# Reshaping an antibody Fv against Aeropyrum Pcc1

The target was the transcription factor Pcc1 from Aeropyrum: MSYRARLRLCLGTDSEAIYRSLEAEARQRGPSKGVVKLGMDDGCVVLHIRARDLAGLRAITNSFLLLIHASLAAISGSATRGEERGLKDKSPH

The starting Fv, numbered sequentially along each chain, was: VH: QVQLVQSGAEVKKPGASVKVSCKASGYDITDSYIHWVRQAPGQGLEYMGWIFPYDGFTNYAQKFQGRVTMTRDTSISTVYMEVRRLRSDDTAVYYCATSRNYKAVWGQGTLVTVSS VL: DIVMTQSPSSLSASVGDRVTITCRASQNVFKVLHWYQHEPGKAPKLLIYAASNLAGGVTSRFSGSGSGTDFTLTISTLQPEDFATYYCLQVLSSLRTFGGGTKVDIK

In silico complex, binder last:
Amino acid sequence: MSYRARLRLCLGTDSEAIYRSLEAEARQRGPSKGVVKLGMDDGCVVLHIRARDLAGLRAITNSFLLLIHASLAAISGSATRGEERGLKDKSPH
Amino acid sequence: QVQLVQSGAEVKKPGASVKVSCKASGYDITDSYIHWVRQAPGQGLEYMGWIFPYDGFTNYAQKFQGRVTMTRDTSISTVYMEVRRLRSDDTAVYYCATSRNYKAVWGQGTLVTVSS
Amino acid sequence: DIVMTQSPSSLSASVGDRVTITCRASQNVFKVLHWYQHEPGKAPKLLIYAASNLAGGVTSRFSGSGSGTDFTLTISTLQPEDFATYYCLQVLSSLRTFGGGTKVDIK
């Protein structure tokens, strides 16, 4: 018996970079941790996750969501870090 | 080079079924959805549904629920779309399409004519 | 289902005119919307992806704008080869939906 999840993430032009990051992570996973199949659907990244139990499904899903979050933050952070420092310097208090 | 090649035109009677094939080349069909779209004469483009060939999972637009079945044979990089209980208003050109990263690829279309 | 309402359903225009076609989504689709050109006897051709990005090999006379629920396709200087029907397509939902189409007649 297996537990399944399907996630669709429409990240616009960032989707290819995110797909490549997730693809690298999916290759590194051993079979005992469950199966992740990635797909692209016209600028949306799709994750098909299968695990033996619910705890495994949650762990795999959370790991990929954290990677997605970190990857998006890195893309945004490199574009805005200078501006954020300037805004913090101007904050009262 | 990604390419989708569909089976040839068909003529059917009302009540029959039709099965259109779509053979992919130039990419791994398990990496992307394949979508089906039709256009009846004088009408707009109508979305029918999709199949994810990796596991054969499908989703059909409400109008086609119960009459349409999509299947795949990944060993020959092919998906199929079947319409059952054909009616004259099922006369249309049927297209398969895929788009991995904003590079849409369409099959050449398959004319299905339903006439009594 | 996300309903796409396209306007106008048809129009006639002269070569050189600026043509504007609109599309409204029944709910927020962000920028996950494409524009297609369709000529009889040919497969649909992608013009604009993700609301505003020109597809490869497409003339810069075409442009797209909008986000959320309201989108616009513009042909800056209409040419004879632009005779076709134009469709918006939302791809946010895996069950994609087309607009009703806009037929552009030259002359």
């Amino acid at each position: 018996m297996s537990y399944r999840a399907r996630l669709r993430l429409c990240l616009g032009t960032d989707s290819e970079a995110i797909y490549r990051s997730l693809e690298a992570e999916a290759r590194q996973r051993g079979p005992s941790k469950g199966v992740v199949k990635l797909g692209m659907d016209d600028g949306c990244v799709v994750l098909h996750i299968r695990a033996r139990d619910l705890a495994g499904l949650r762990a795999i899903t959370n790991s990929f969501l954290l990677l997605i979050h970190a990857s998006l933050a890195a893309i945004s952070g490199s574009a805005t870090r200078g501006e954020e420092r300037g805004l913090k310097d101007k904050s009262p208090h | 080079q990604v390419q989708l090649v569909q089976s040839g035109a068909e003529v059917k009677k009302p009540g029959a079924s039709v099965k259109v094939s779509c053979k992919a080349s130039g990419y791994d069909i398990t990496d992307s959805y394949i979508h089906w779209v039709r256009q009846a004469p004088g009408q707009g483009l109508e979305y029918m549904g999709w199949i994810f060939p990796y596991d054969g999972f499908t989703n059909y637009a409400q109008k086609f629920q119960g009459r349409v079945t999509m299947t795949r044979d990944t060993s020959i990089s092919t998906v199929y779309m079947e319409v059952r209980r054909l009616r004259s208003d099922d006369t249309a050109v049927y297209y398969c399409a895929t788009s991995r990263n904003y590079k849409a690829v369409w099959g050449q279309g398959t004319l299905v004519t339903v006439s009594s | 289902d996300i309903v796409m309402t396209q306007s106008p359903s048809s129009l006639s225009a002269s070569v050189g005119d600026r043509v504007t076609i609109t599309c409204r989504a029944s709910q927020n689709v962000f920028k996950v919307l494409h524009w297609y050109q369709h000529e009889p006897g040919k497969a649909p051709k992608l013009l604009i992806y993700a609301a505003s990005n020109l597809a490869g090999g497409v003339t810069s006379r075409f442009s797209g704008s909008g986000s959320g629920t309201d989108f616009t396709l513009t042909i800056s200087t209409l040419q004879p080869e632009d005779f076709a029907t134009y469709y918006c397509l939302q791809v946010l939902s895996s069950l994609r939906t087309f607009g009703g189409g806009t037929k552009v007649d030259i002359k």

Every structure and outcome here reflects a computer's prediction of the interface, and none was measured at the bench.

## The D41–D42 turn and the neighbouring strands

The first mutant, H:T30W + H:Y102K + L:R96K, was predicted to be harmless but no improvement, so the starting design remained the incumbent. (H: and L: mark the heavy and light chains, and unprefixed residues are the target's.) H:W30 gave up the threonine's hydrogen bond to K37. H:K102 lost the tyrosine's hydrogen bond to the G12 backbone and its packing against G12, D42 and G43. L:K96, still positive, kept the salt bridges to D41 and D42, while L:V91 gained contact with D42, which may have offset the losses.

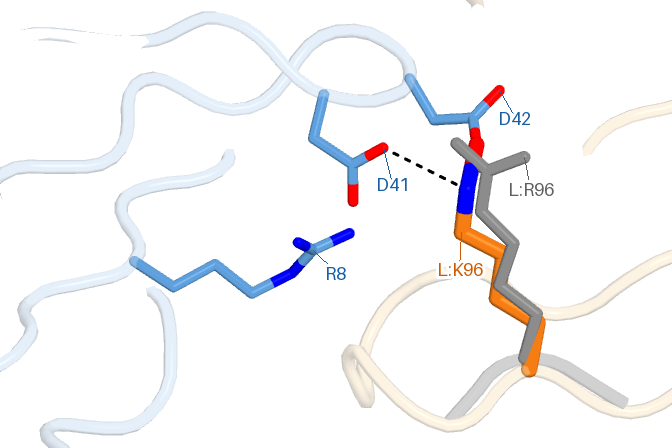
L:R96K near R8, D41 and D42, with the old binder laid onto the new pose, the old side chain in gray, the new one in orange and target residues in blue. Each close-up shows one of several predicted models, with close polar atoms joined by dashes; only those that persist from model to model count as bonds in the text.

H:S32V + H:F57Y + L:L92F was predicted to strengthen binding and became the incumbent. Valine could not keep the serine's hydrogen bond to the M40 backbone, but the neighbouring H:Y33 now paired its own backbone with M40. H:Y57 still lay against R6, L:F92 kept the backbone hydrogen bond to R8, and H:T30 lost its bond to K37. The new main-chain pairing may explain the gain, though no individual swap can be credited.

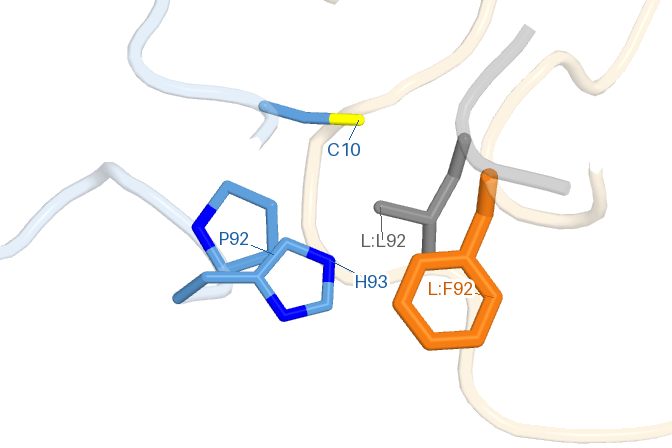
L:L92F with target residues C10, P92 and H93.

## The heavy-chain aromatics around H48

H:F52Y was inferior by the score and was dropped. The phenylalanine had rested against K37, G39 and H48, whereas the tyrosine kept only H48. H:Y33 also lost its backbone bond to M40 and its packing with H48, and H:R100 came off M40. The added hydroxyl probably fitted poorly here and unsettled the surrounding loops.

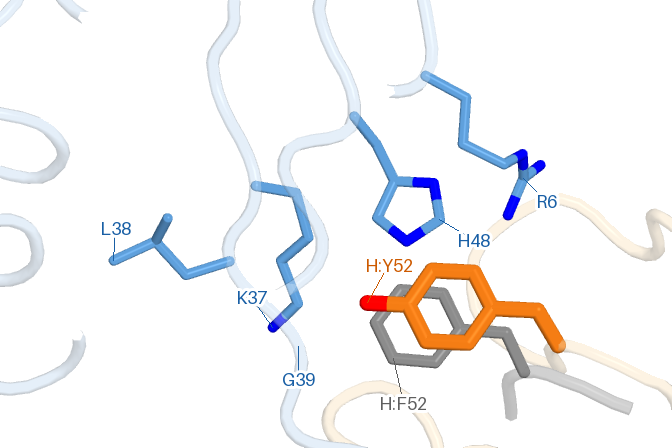
H:F52Y among R6, K37, L38, G39 and H48.

H:V32K + H:Y57R + L:F92L was predicted to bind far worse. In the incumbent, these positions had grazed M40, leaned on R6 and made a backbone hydrogen bond to R8, respectively. The mutant could not be placed reliably, so its contacts are unknown. Repulsion between H:R57 and R6 is plausible but only a guess.

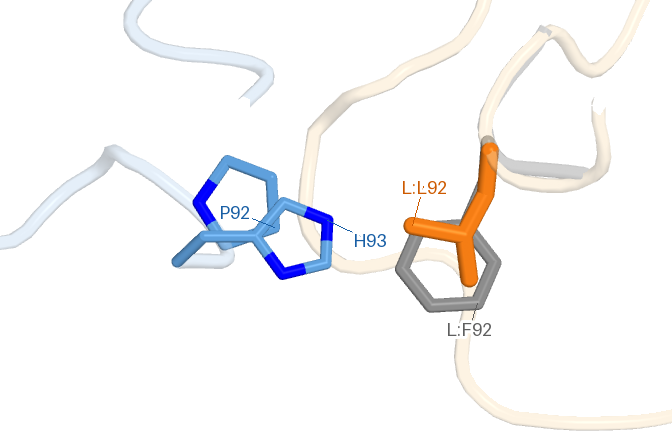
L:F92L near P92 and H93, with the mutant laid onto the earlier design's pose.

The single swap H:Y33N was predicted to be very harmful. The tyrosine had packed against D41, V46 and H48, hydrogen-bonded to H48 and paired its backbone with M40. Asparagine merely brushed R6, M40 and D41. Even the backbone bond disappeared, which suggests that the ring helped hold CDR-H1 against the strand.

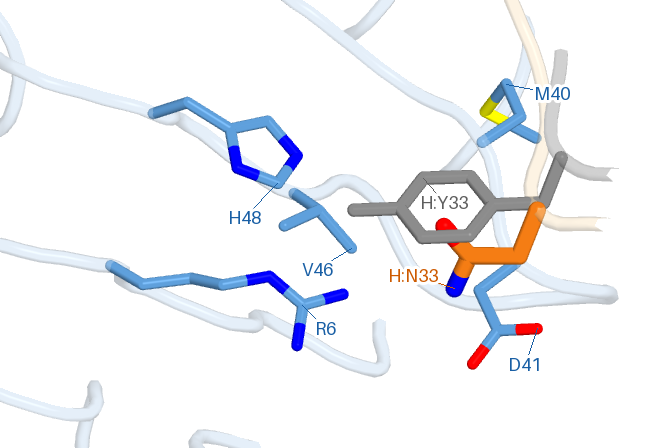
H:Y33N with R6, M40, D41, V46 and H48.

Serine at the same position, H:Y33S, was predicted to weaken binding. The tyrosine's contacts shrank to a faint touch on M40, and H:R100 lost its salt bridge to E16. New hydrogen bonds from H:Y102 to the G43 backbone and from the L:S93 backbone to R8 did not compensate. Neither small polar residue replaced the ring, though the contacts do not settle why serine cost less than asparagine.

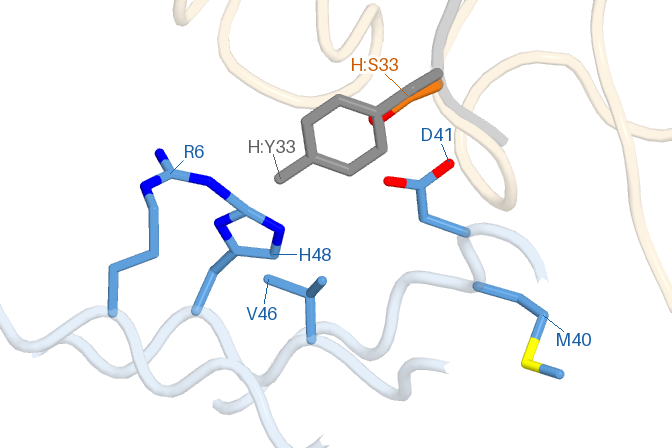
H:Y33S beside R6, M40, D41, V46 and H48.

By the score, H:V32S + H:F52Y + H:Y102N was far inferior. H:S32, like the valine, hardly reached M40, and H:Y52 again kept only H48. H:N102 just skimmed G12, D42 and G43, which the tyrosine had covered while hydrogen-bonding to the G12 backbone. The H:Y33 backbone bond to M40 went, as did the hold of H:R100 on E16 and M40, despite gains at K37, D42 and T13. H:F52Y alone had cost less, so the other swaps probably added to the damage.

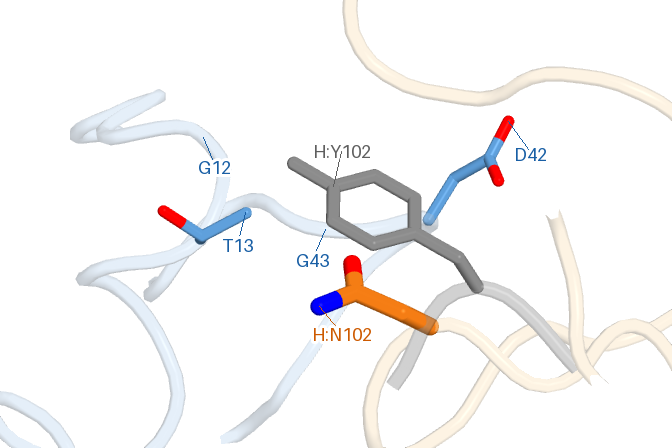
H:Y102N next to G12, T13, D42 and G43.

H:Y33R + L:F30I + L:V91D was predicted to weaken binding greatly, and it gave no trustworthy pose. It removed the H:Y33 ring from D41, V46 and H48, whereas L:F30 had no stable contact to lose. L:V91, whose backbone had bonded to R8, became an acid that may have sat uncomfortably near D41 and D42. These effects cannot be separated.

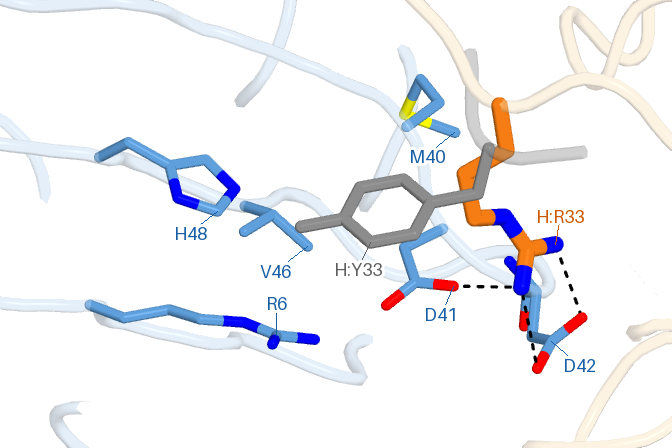
H:Y33R with R6, M40, D41, D42, V46 and H48.

For H:F52L + H:Y57R + H:Y102S, the prediction was much worse binding. The swaps stripped aromatic rings from the K37–G39–H48 patch, from R6, and from the loops carrying G12, D42 and G43. Losing so much flat packing surface is a likely cause, but the modelled complex was too uncertain to show new contacts.

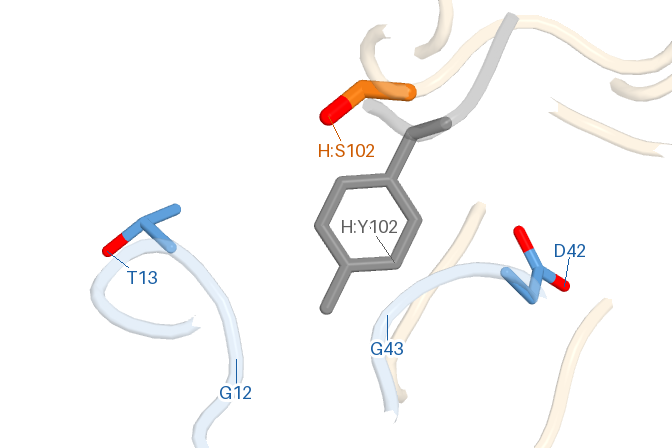
H:Y102S near G12, T13, D42 and G43, with the mutant laid onto the earlier design's pose.

H:Y54E + H:Y57F + L:V91Q was predicted to be strongly harmful. H:E54 still lay against K37 and H:F57 against R6. L:Q91 kept the backbone bond to R8 and added packing and hydrogen bonds to D41. Elsewhere, however, H:D31 lost its salt bridge to K37, and H:Y33 lost its M40 backbone bond and H48 packing. The new polar contacts apparently could not pay for a less well seated CDR-H1.

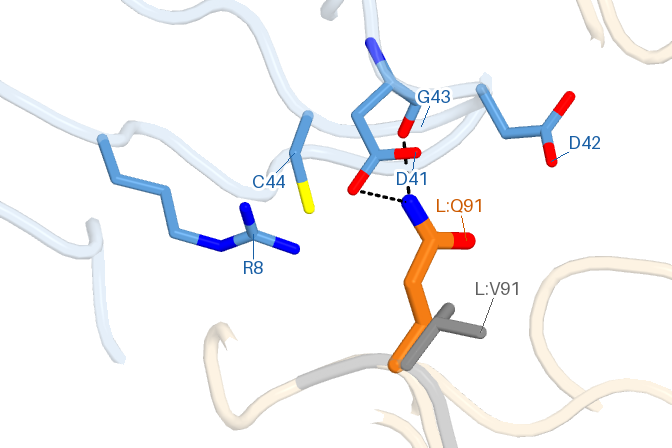
L:V91Q with R8, D41, D42, G43 and C44, with the old binder laid onto the new pose.

## CDR-H3 and CDR-H1 along M40 to D42

H:N101G was predicted to bind far better and took over as the incumbent. The asparagine had touched and hydrogen-bonded to E16 on the target's helix. Glycine instead made a backbone-to-backbone hydrogen bond with D42. L:V91 also gained packing against D42, although L:R96 lost its salt bridge to that residue. Glycine can adopt backbone angles that other residues resist, which probably let CDR-H3 settle onto the turn.

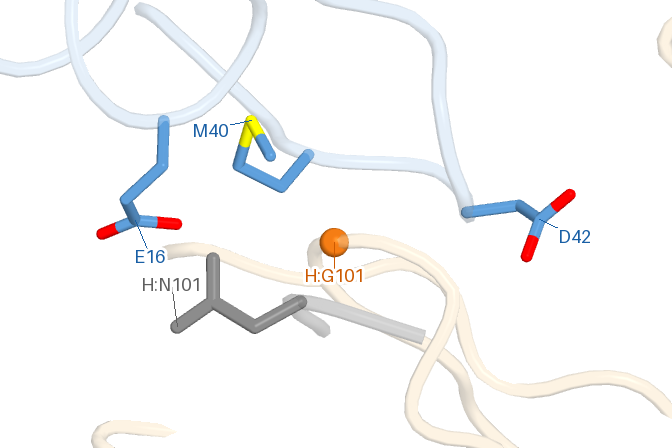
H:N101G with E16, M40 and D42.

Against this new incumbent, H:D31Y + H:Y33F + H:Y102F was far inferior by the score. H:D31 had supplied a salt bridge to K37, a hydrogen bond to Y19 and a backbone bond to M40, although it sat near the like-charged E23. H:Y33 had hydrogen-bonded to H48, and H:Y102 had covered G12, D42 and G43. No dependable pose emerged, so the cause could lie in the bulky replacement for the aspartate, the missing hydroxyls, or both.

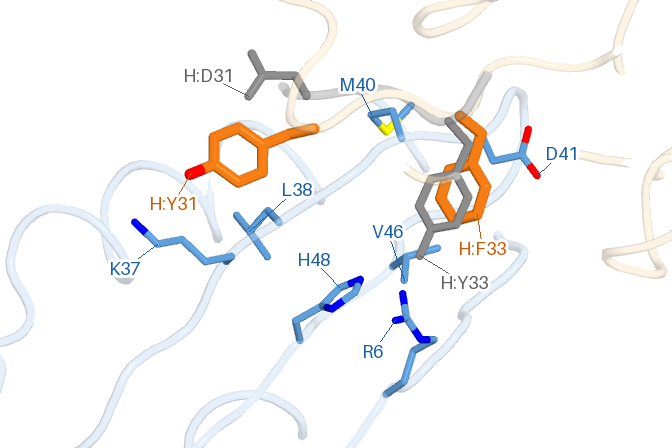
H:Y33F and H:D31Y with R6, K37, L38, M40, D41, V46 and H48.

## The R6–R8 strand and the helix

H:W50T was predicted to leave binding about the same and was not kept. The tryptophan had only grazed R6, and threonine made no lasting contact. H:D55 and H:Y57 picked up contacts with H48 as H:Y33 lost its packing there, and L:S94 came off R8. The large ring seems to have contributed little in this background.

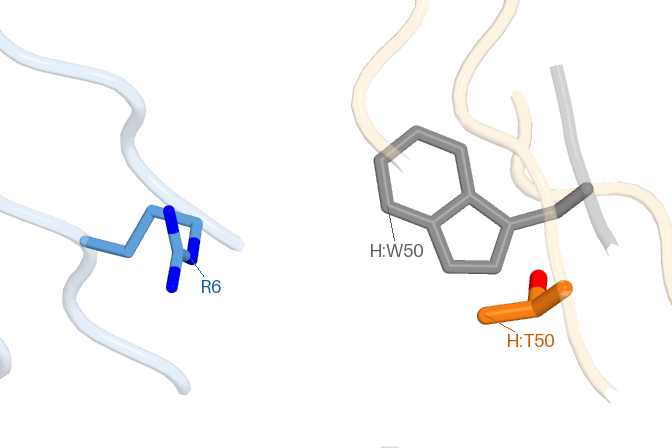
H:W50T beside R6.

L:V91R was predicted to be harmful. Arginine still packed against D42, but it lost the valine's backbone bond to R8 and brought a positive charge close to that residue. The backbone bonds from H:Y33 to M40 and from H:G101 to D42 also vanished, along with H:S99 packing on D42. Bulk and repulsion from R8 probably outweighed any attraction to the acidic turn.

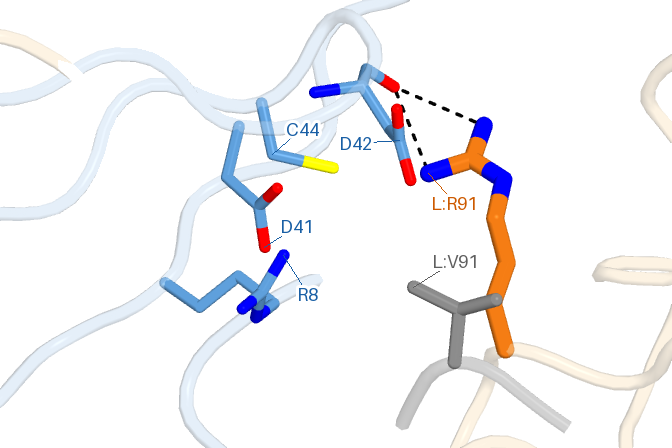
L:V91R among R8, D41, D42 and C44.

H:Y54V + H:R100G + L:S93V was predicted to bind worse. H:V54 stayed against K37, and L:V93 remained as marginal to R8 as the serine. H:R100, though near R20, had formed a salt bridge to E16 and packed against Y19 and M40, and glycine traded those for a backbone bond to G43. The pose shifted, with CDR-H2 gaining contacts on H48 while CDR-H1 lost bonds to K37 and M40. Releasing the helix may have allowed that shift, but this swap was not tested alone.

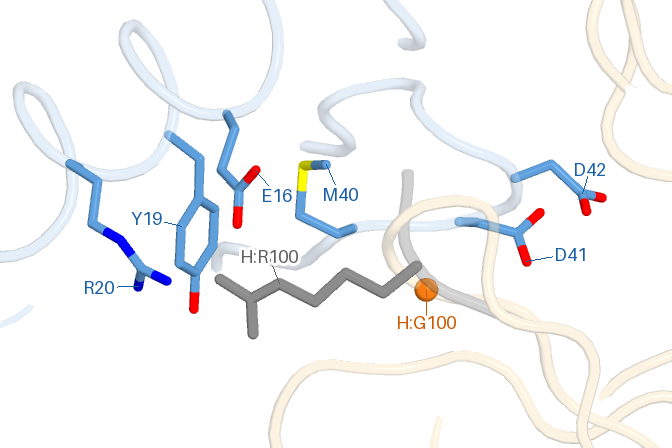
H:R100G with E16, Y19, R20, M40, D41 and D42.

## CDR-H2 over K37, L38 and H48

H:F52Q was predicted to weaken binding sharply. Glutamine abandoned the ring's contacts with K37, G39 and H48 and only brushed R6 and V46. H:Y54 gained packing on H48, but H:T30 lost its backbone bond to K37 and H:Y33 its hydrogen bonds to M40 and H48. Together with H:F52Y, this suggests a site suited to a flat, wholly nonpolar ring.

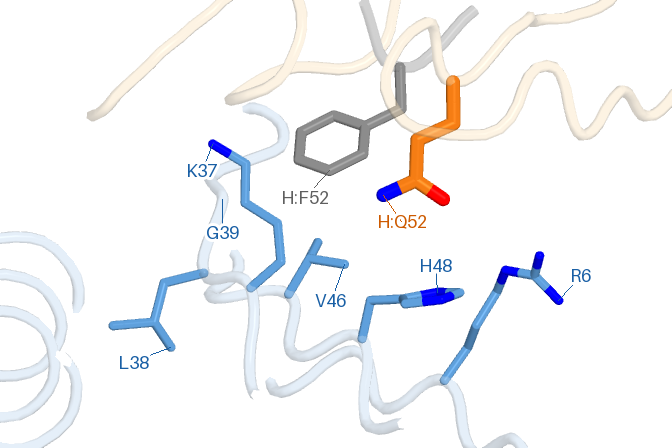
H:F52Q among R6, K37, L38, G39, V46 and H48.

H:Y54Q was superior by the score and became the incumbent. Glutamine preserved the tyrosine's packing against K37 and added a hydrogen bond to the L38 backbone. H:W50 and H:Y57 gained packing on H48 and H:D55 hydrogen-bonded to it, while H:T30 and H:D31 lost their bonds to K37. A flexible, neutral amide probably suited the exposed backbone of this strand. Neither glutamate nor valine had made that bond in the earlier combinations.

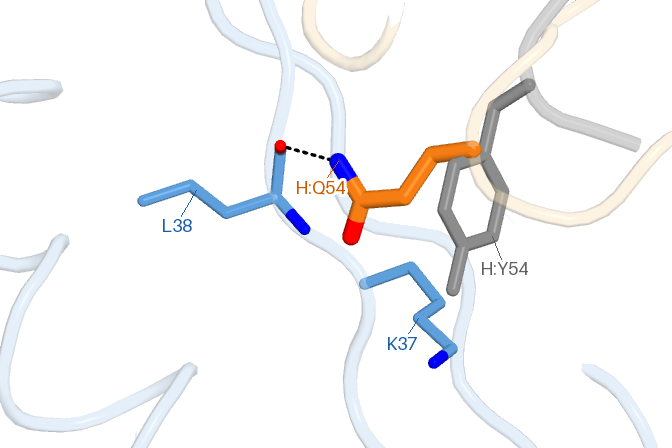
H:Y54Q beside K37 and L38.

With H:D55V, binding was predicted to weaken, and the swap was discarded. Valine exchanged the aspartate's hydrogen bond to H48 for packing against K37. H:Y33 lost its packing on H48, and H:W50 came away from both R6 and H48. The polar contact may have helped organize the aromatics around that histidine.

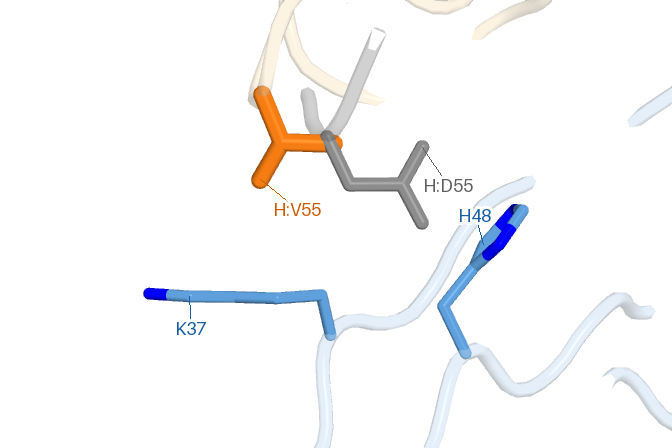
H:D55V with K37 and H48.

## The whole interface

The best design overall carried H:S32V + H:Y54Q + H:F57Y + H:N101G + L:L92F and was predicted to bind far better than the start, with a confidently modelled interface.

Its sequence was: VH: QVQLVQSGAEVKKPGASVKVSCKASGYDITDVYIHWVRQAPGQGLEYMGWIFPQDGYTNYAQKFQGRVTMTRDTSISTVYMEVRRLRSDDTAVYYCATSRGYKAVWGQGTLVTVSS VL: DIVMTQSPSSLSASVGDRVTITCRASQNVFKVLHWYQHEPGKAPKLLIYAASNLAGGVTSRFSGSGSGTDFTLTISTLQPEDFATYYCLQVFSSLRTFGGGTKVDIK

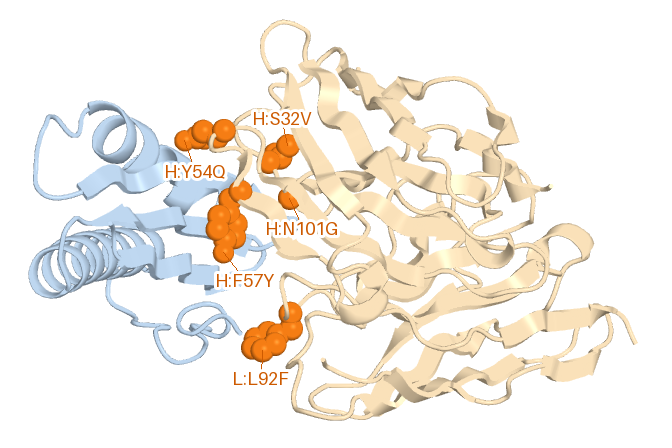
The whole final complex, with the target in pale blue, the binder in pale orange and side chains that differ from the start as orange spheres.

The predictions favored a binder that met the target's backbone from L38 to D42. Glutamine at H:54 reached L38, the main chain of H:D31 and H:Y33 paired with M40, and H:S99 and a glycine at H:101 paired with D42. H:H35, L:H34 and a positive side chain at L:96 supplied polar partners for the acidic turn, and the backbones of L:V91 and L:F92 held R8.

Around H48, they favored tyrosine at H:33, phenylalanine at H:52 and a hydrogen-bonding aspartate at H:55, each supported by single swaps. H:R100 on the helix and H:Y102 over the loops looked worth keeping, but they were changed only in combinations, and one containing H:Y102K was tolerated. H:50 accepted a smaller residue when tested.

The predictions argued against small polar residues at H:33, added polarity at H:52, valine at H:55 and arginine at L:91. The most recurrent warning was loss of the backbone bond between H:Y33 and M40: every mutant seen to lose it was predicted to bind worse, whatever it gained elsewhere.